Designing a nanobody against the Plus3 domain of human RTF1

This site on the Plus3 domain of human RTF1 (RNA polymerase-associated protein RTF1 homolog) poses a problem of mixed chemistry. It is built mostly of strands, where charged side chains sit among aliphatic and aromatic ones and exposed backbone groups. A binder has to cover the nonpolar surface while compensating the polar groups for the water they lose.

The target sequence is: VSLPEELNRVRLSRHKLERWCHMPFFAKTVTGCFVRIGIGNHNSKPVYRVAEITGVVETAKVYQLGGTRTNKGLQLRHGNDQRVFRLEFVSNQEFTESEFMKWKEAMFSAGMQLPTLDEINKKELSIKEALN

The starting nanobody (VHH), of 125 residues, is: DVQLVESGGGLVQPGGSLRLSCAASGFTISTSDVGWFRQAPGKEREFIGAIIRIGGGTYYADSEQGRFTISRDNSKNTLYLQMNSLRPEDTAVYYCAKDSGVYTGWSNADDYDYWGQGTLVTVSS

Folding the sequences together gives this model.
Amino acid sequence: VSLPEELNRVRLSRHKLERWCHMPFFAKTVTGCFVRIGIGNHNSKPVYRVAEITGVVETAKVYQLGGTRTNKGLQLRHGNDQRVFRLEFVSNQEFTESEFMKWKEAMFSAGMQLPTLDEINKKELSIKEALN
Amino acid sequence: DVQLVESGGGLVQPGGSLRLSCAASGFTISTSDVGWFRQAPGKEREFIGAIIRIGGGTYYADSEQGRFTISRDNSKNTLYLQMNSLRPEDTAVYYCAKDSGVYTGWSNADDYDYWGQGTLVTVSS
């Protein structure tokens, strides 16, 4: 991929995750998708990053997610960095150009390849199949 | 055996500076989310700032930006808090903390499951 809109095709919003988190095959469906994840503030501005969902885990505590409750977390990857996040920190908005570029830099620094458009197409199709 | 040991606290005059240290053992500080909190008498524990692994960077509570600087020395496995322009309201016990492995918010103490004993900072003329 070379453009943020290409990756946004497999970006999952918090609203989608809220609706899907109790579905059968949730983990299989969302693994390999991307999220815009909130990591706090810097200079009083919210900071987001592009991250790949590498897995779904059950955390120790149940928490509120919109109109539902869940104990699920997403294992997220950004270059060499991995961490589990609760679903509540996923943004509903698309990736910005600067967020996309920072992710590409992290991937290059980690010696990792970017997803191809074919991989993106295949993941989009798998999501459609999981939904019916 | 995760351990965090704070040091460098003491008495300082208003306007002064102080650097706190947090020696870590049982984990590698460069591969963890680590942060500083403080607790004034009769108050809740307050987030100061943290070094965040995913996506990199140092993040501070909005009220503390500009006066405090968090850094680390990976060769010494040590986290630092540089405090400048200290005021009497900065009087507190200062703690360093290591994440639980699940992000619930860097400013949320529940995101941290290992804590040091604390070091007392007193700002008084």

Every structure and binding outcome here is computed rather than measured. Numbering runs sequentially along each chain and follows no antibody scheme.

At the start, the binder's D33 in CDR1 and its D99 and D111 in CDR3 form salt bridges with target R83. In CDR2, R53 pairs with target D81, I54 rests against target L76, H78, D81 and F85, and Y59 covers target I39, N41, H42 and V47. CDR3 residues 102 to 104 run along the target from R83 to R86. Each variant is built on the baseline, the best design so far, and compared with it.

1. Changing G to D at position 101, Y to W at 103 and T to N at 104, all in CDR3, is expected to give a weaker binder. In the baseline, G101 just grazes target R83 and V84, while T104 leans on target R86. Binder Y103 lies against target R83, F85 and F89 and pairs its backbone with V84 and R86. The variant has no reliable pose, and no single substitution can be blamed.

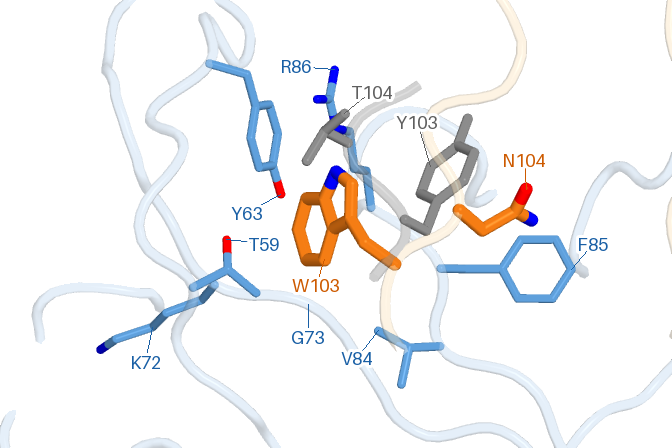
Y to W at 103 and T to N at 104, with the old binder laid onto the new pose, show old side chains in gray, new ones in orange, and target residues including V84, F85 and R86 in blue. The close-ups each come from a single predicted structure, whose polar contacts are dashed; the text follows the consensus of the predictions, so the two can differ.

2. With R to S at position 53 and T to L at 104, the nanobody is expected to be a weaker binder. Serine cannot keep the salt bridge to target D81, and leucine puts a larger, nonpolar group where threonine meets target R86. Either could matter, but the new contacts are too uncertain to read.

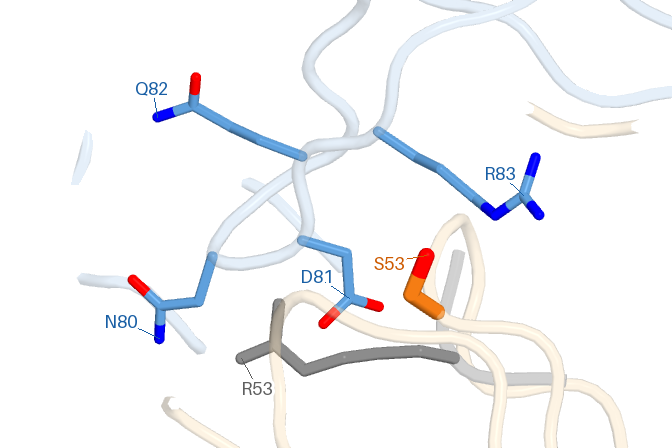
R to S at position 53 is shown beside target N80, D81, Q82 and R83.

3. This variant combines R to N at position 53, G to E at 55 and Y to L at 103, and a weaker binder is expected. The backbone of binder G55 hydrogen bonds to target D81, so the CDR2 substitutions may bring an acid near that carboxylate while removing its positive partner. Leucine also lacks the ring that meets target F85 and F89. Without a dependable pose, both explanations are conjecture.

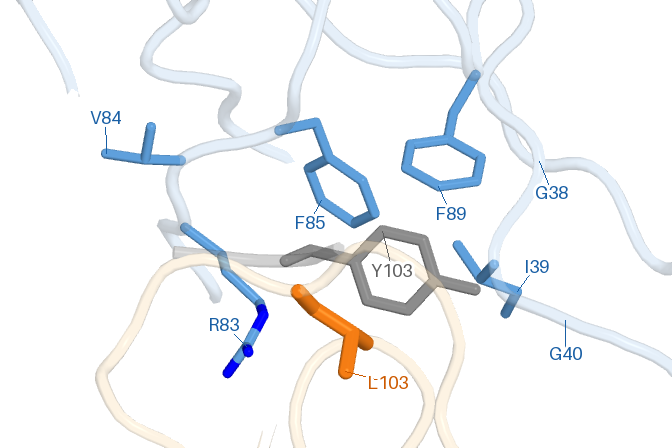
Y to L at position 103 appears with target I39, R83, F85 and F89.

4. Substituting G to W at position 55 and Y to W at 103 is expected to make a weaker binder. Bulky indoles replace the glycine by target D81 and the tyrosine by target F85. One or both may fit poorly, though the prediction does not settle where they go.

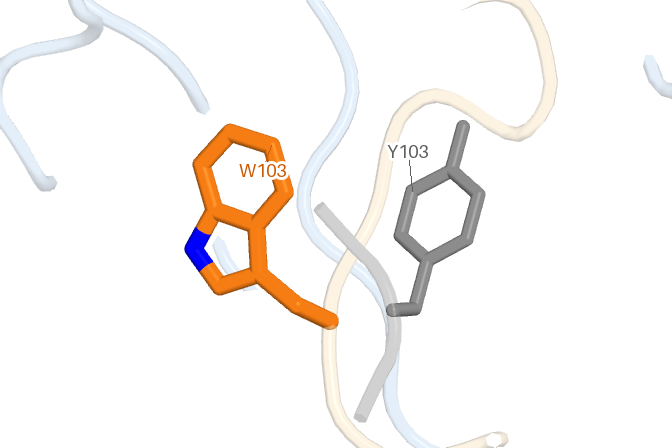
Y to W at position 103 is shown with the old binder laid onto the new pose and no target residue close enough to draw.

5. V to L at position 102, on its own, is expected to yield a weaker binder. This CDR3 valine sits against target T59 and V84. Leucine is similarly hydrophobic but branches farther from the backbone, which suggests that shape matters here. Its own contacts cannot be assigned with confidence.

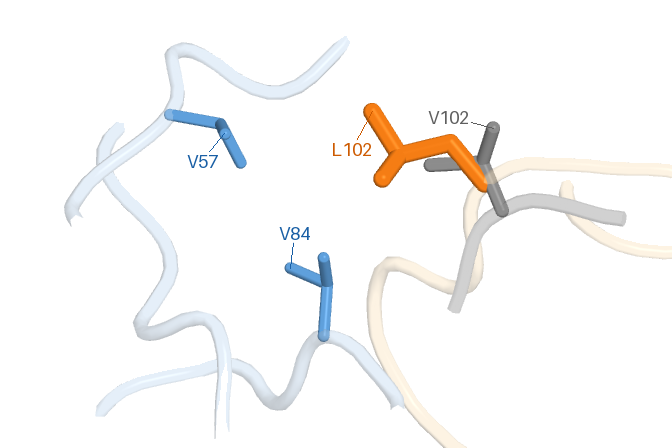
V to L at position 102 is shown near target V57 and V84, with the old binder laid onto the new pose.

6. After W to P at position 106 in CDR3, the variant is expected to be about as strong a binder as the baseline. The tryptophan lies on target G40, whereas proline finds no lasting partner. Binder R53 shifts its packing from target D81 to R83, and binder D33 and Y103 stop packing against that arginine. The indole appears dispensable, but the substitution is not kept.

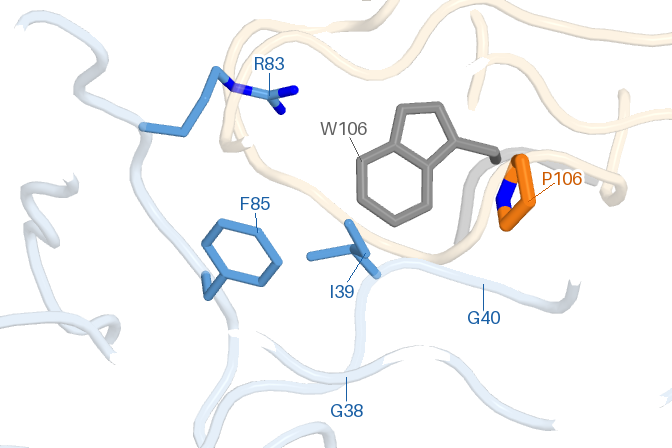
W to P at position 106 is drawn with target G38, I39, G40, R83 and F85.

7. Pairing D to A at position 33 with T to E at 104 gives what is expected to be a weaker binder. Alanine cannot form the salt bridge to target R83. Glutamate could in principle pair with target R86, which the threonine touches, but no trustworthy pose supports this, and the two effects cannot be separated.

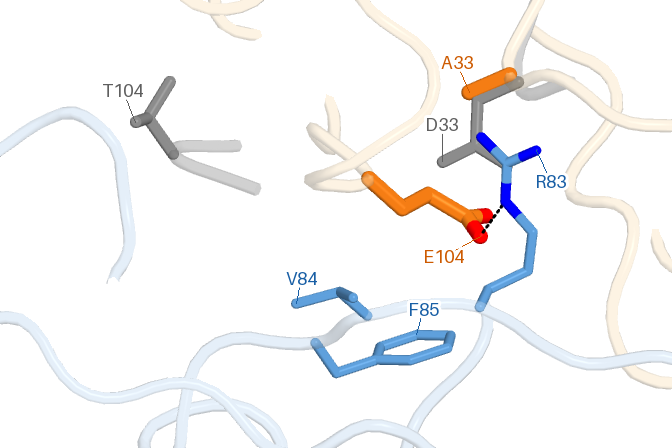
T to E at 104 and D to A at 33 appear with target R83, V84 and F85, the old binder laid onto the new pose.

8. For G to Q at position 55 with Y to R at 103, the expectation is a weaker binder. Glutamine may restrict the backbone that bonds to target D81, and arginine would put a positive charge near target R83 in place of an aromatic ring. The placement is uncertain, so neither effect is established.

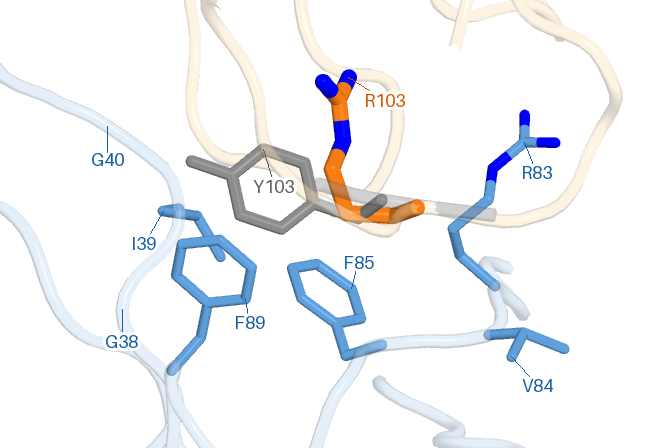
Y to R at position 103 is shown among target I39, R83, F85 and F89.

9. V to I at position 102 leaves the expected binding about the same, and the baseline keeps valine. Isoleucine shares valine's branch at the beta carbon, which leucine lacks. That shape may suit the surface at target T59 and V84, although the isoleucine's contacts are unresolved.

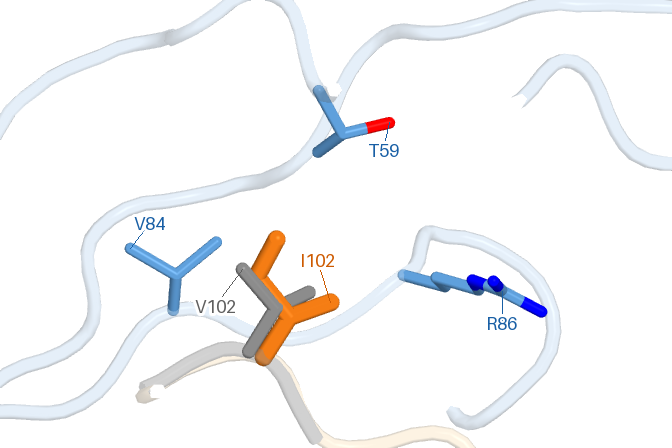
V to I at position 102 is drawn beside target T59, V84 and R86.

10. The variant with T to W at position 104 is expected to be a weaker binder. The small, polar threonine fits against target R86, and an indole may be too large there, though no firm pose shows a clash. The variants carrying N, L or E here are also consistent with a preference for threonine.

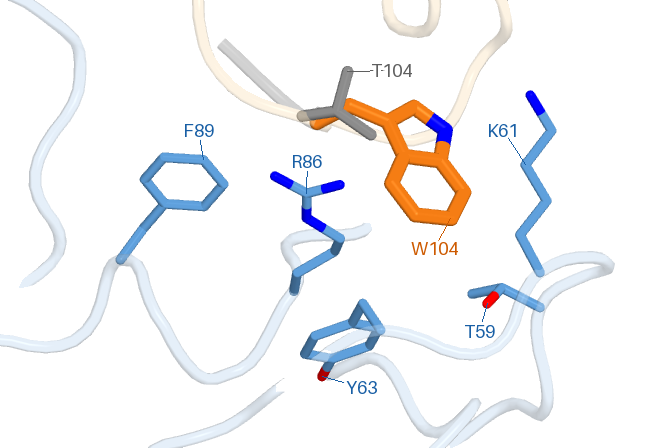
T to W at position 104 appears with target T59, K61, Y63, R86 and F89.

11. Together, G to L at position 105 and W to Q at 106 are expected to produce a weaker binder. The glycine only brushes target F89, and the tryptophan covers target G40. Since proline is tolerated at 106, suspicion falls on crowding or lost flexibility at 105. The new arrangement is unclear, however, and glutamine may contribute.

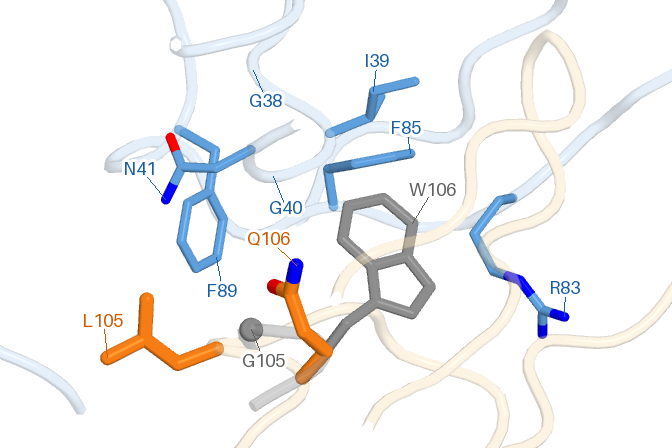
G to L at 105 and W to Q at 106 are shown with target I39, G40, N41 and F89.

12. With D to E at position 33 and D to T at 111, an equally strong binder, or nearly so, is expected, and neither substitution is kept. Both aspartates form salt bridges with target R83. Binder E33 and D99 may supply enough negative charge without D111, but the model is too unsure to confirm those pairings.

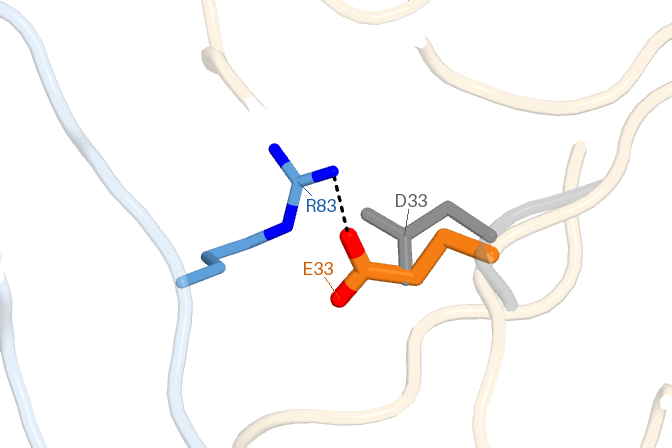
D to E at position 33 is drawn with target R83.

13. Y to F at position 103 is expected to make the nanobody a weaker binder. Only the hydroxyl is removed, so a ring against target F85 and F89 is apparently not enough. The baseline's packing and backbone bonds do not explain the difference, and the variant offers no reliable pose.

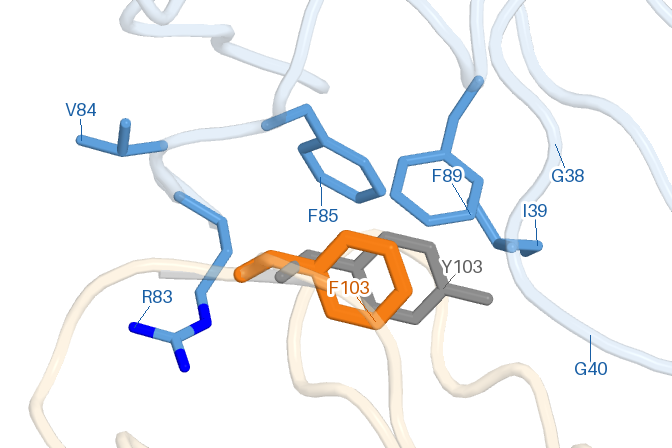
Y to F at position 103 is shown with target G40, R83, F85 and F89.

14. Changing R to V at position 53 and S to Q at 100 is expected to give a far stronger binder, which becomes the baseline. Valine gives up the salt bridge and packs against target D81 and R83, while neither residue at 100 holds a steady contact. Binder I54 gains target R49, Q82 and R83 but leaves L76. Binder D33 loses its packing on target R83, and framework D62 its hydrogen bond to target S44. A compact nonpolar residue may let CDR2 settle more closely, though Q100 could also act through the shape of CDR3.

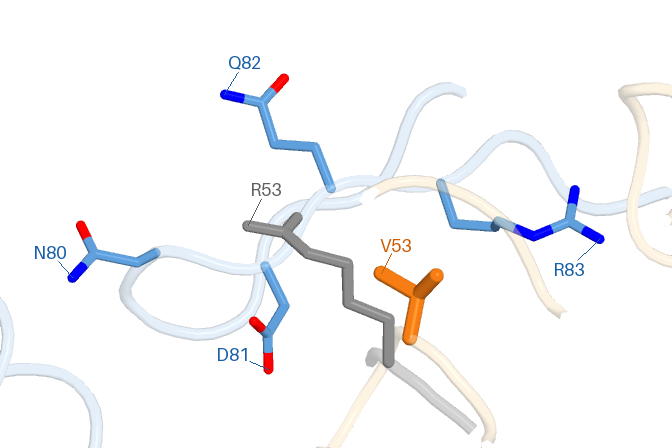
R to V at position 53 appears beside target N80, D81, Q82 and R83.

15. From V to T at position 53, a slightly weaker binder is expected, so valine stays. Threonine still touches target D81 but no longer R83. Binder V102 loses target F85, while binder D33 regains packing on target R83 and binder I54 adds a backbone hydrogen bond to target D81. As the two side chains are nearly the same shape, the result suggests a mild preference for methyl over hydroxyl.

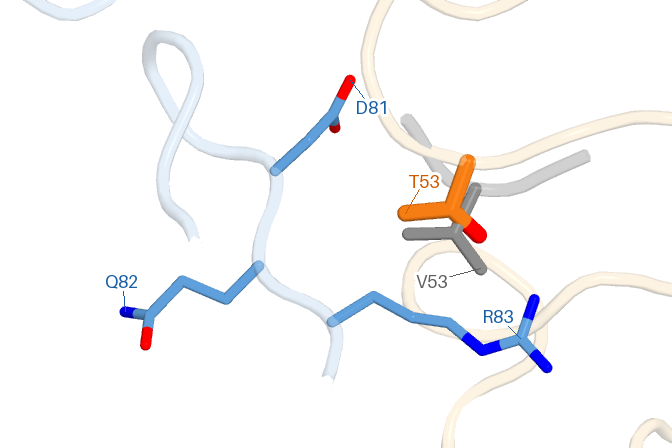
V to T at position 53 is drawn with target D81, Q82 and R83.

16. The combination of I to F at position 54, G to E at 101 and W to Y at 106 is expected to be a stronger binder, and all three are carried forward. Phenylalanine trades target I39 and R49 for I37, A51, L76 and R77, keeping H78, F85 and D81 to R83. Binder E101 retains the backbone hydrogen bond that glycine makes to target R83 in the baseline. Binder Y106 stays on target G40, and its hydrogen bond goes to the backbone of N41 instead of I39. New backbone bonds link binder G55 to target R49 and binder Q100 to target R83, while some contacts lapse, including binder V53 on target R83. Fuller occupation of a largely hydrophobic patch by F54 is a plausible cause, but it is not tested alone.

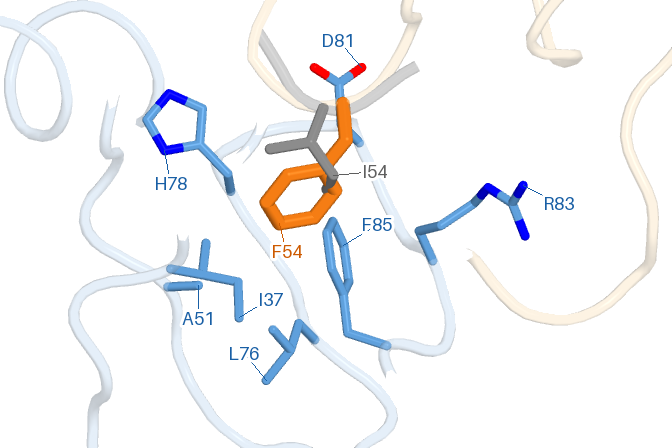
I to F at position 54 is shown among target I37, A51, L76, H78 and F85.

17. G to Y at position 55 is expected to give a stronger binder and joins the baseline. The tyrosine lies against target I39 and V47 and hydrogen bonds to H42, keeping the backbone bond to R49 but losing the one to D81. Binder F54 leaves target A51 and gains a backbone bond to R49, and binder Y59 bonds to the backbone of target I39. The ring probably helps by covering nonpolar surface while its hydroxyl finds a polar partner. The earlier E, W and Q here all came with a loss of binder Y103, so they say little about position 55 itself.

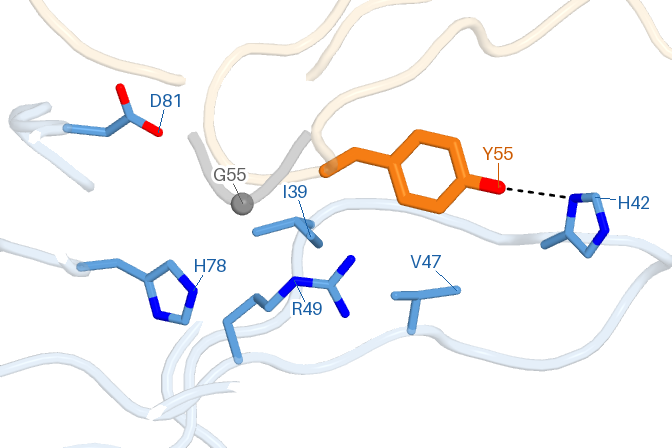
G to Y at position 55 appears with target I39, H42, V47, R49 and D81.

18. With D to Q at position 33, V to H at 53 and Y to S at 59, the variant is expected to be a comparable binder, and the baseline stands. Glutamine replaces the salt bridge to target R83 with a hydrogen bond and packing. Histidine exchanges contact with target D81 for a backbone bond to R83. Serine gives up target I39 and H42 but stays by G40 and bonds to the backbone of N41. Binder F54 and Y55 also swap some partners, and the gains and losses may simply cancel.

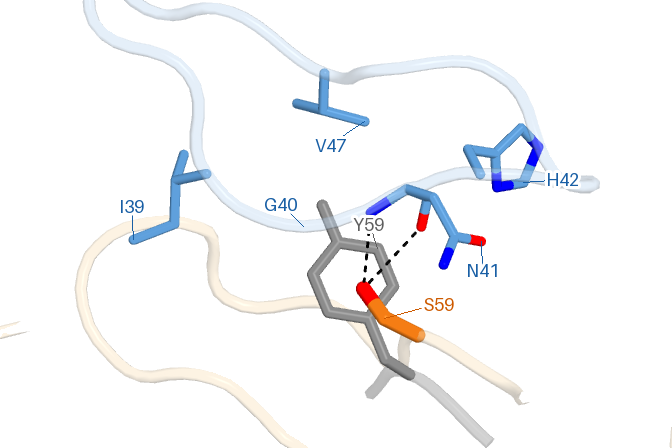
Y to S at position 59 is drawn with target I39, G40, N41, H42 and V47.

The best design overall is variant 17, which has a confidently predicted interface and is expected to be a far stronger binder than the start. It carries R to V at 53, I to F at 54, G to Y at 55, S to Q at 100, G to E at 101 and W to Y at 106.

Its sequence is: DVQLVESGGGLVQPGGSLRLSCAASGFTISTSDVGWFRQAPGKEREFIGAIIVFYGGTYYADSEQGRFTISRDNSKNTLYLQMNSLRPEDTAVYYCAKDQEVYTGYSNADDYDYWGQGTLVTVSS

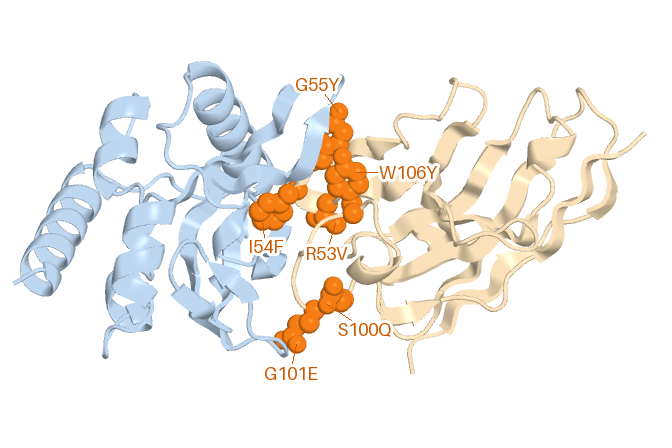
The whole final complex shows the target in pale blue and the binder in pale orange, with side chains that differ from the start as orange spheres.

The predictions favor a CDR2 that covers the target's nonpolar surface. That means a compact valine at 53, phenylalanine at 54 against target I37, L76 and F85, and tyrosine at 55 across target I39 and V47 with a hydrogen bond to H42. Only the tyrosine's gain over the starting residue is shown in isolation. Binder Y59 extends this surface along target I39 to H42.

In CDR3 they favor a beta-branched hydrophobic residue at 102, tyrosine at 103 with its backbone paired to target V84, and threonine at 104 against target R86. Target R83 is met by the binder's acids at 33 and 99 and by backbone bonds from 100 and 101. There is some latitude at binder position 106 and, in the combinations tried, at 33, 53, 59 and 111. The predictions argue against replacing binder Y103, even with phenylalanine, and against leucine at 102, tryptophan at 104 and, less certainly, bulk at 105. They do not require a salt bridge to target D81.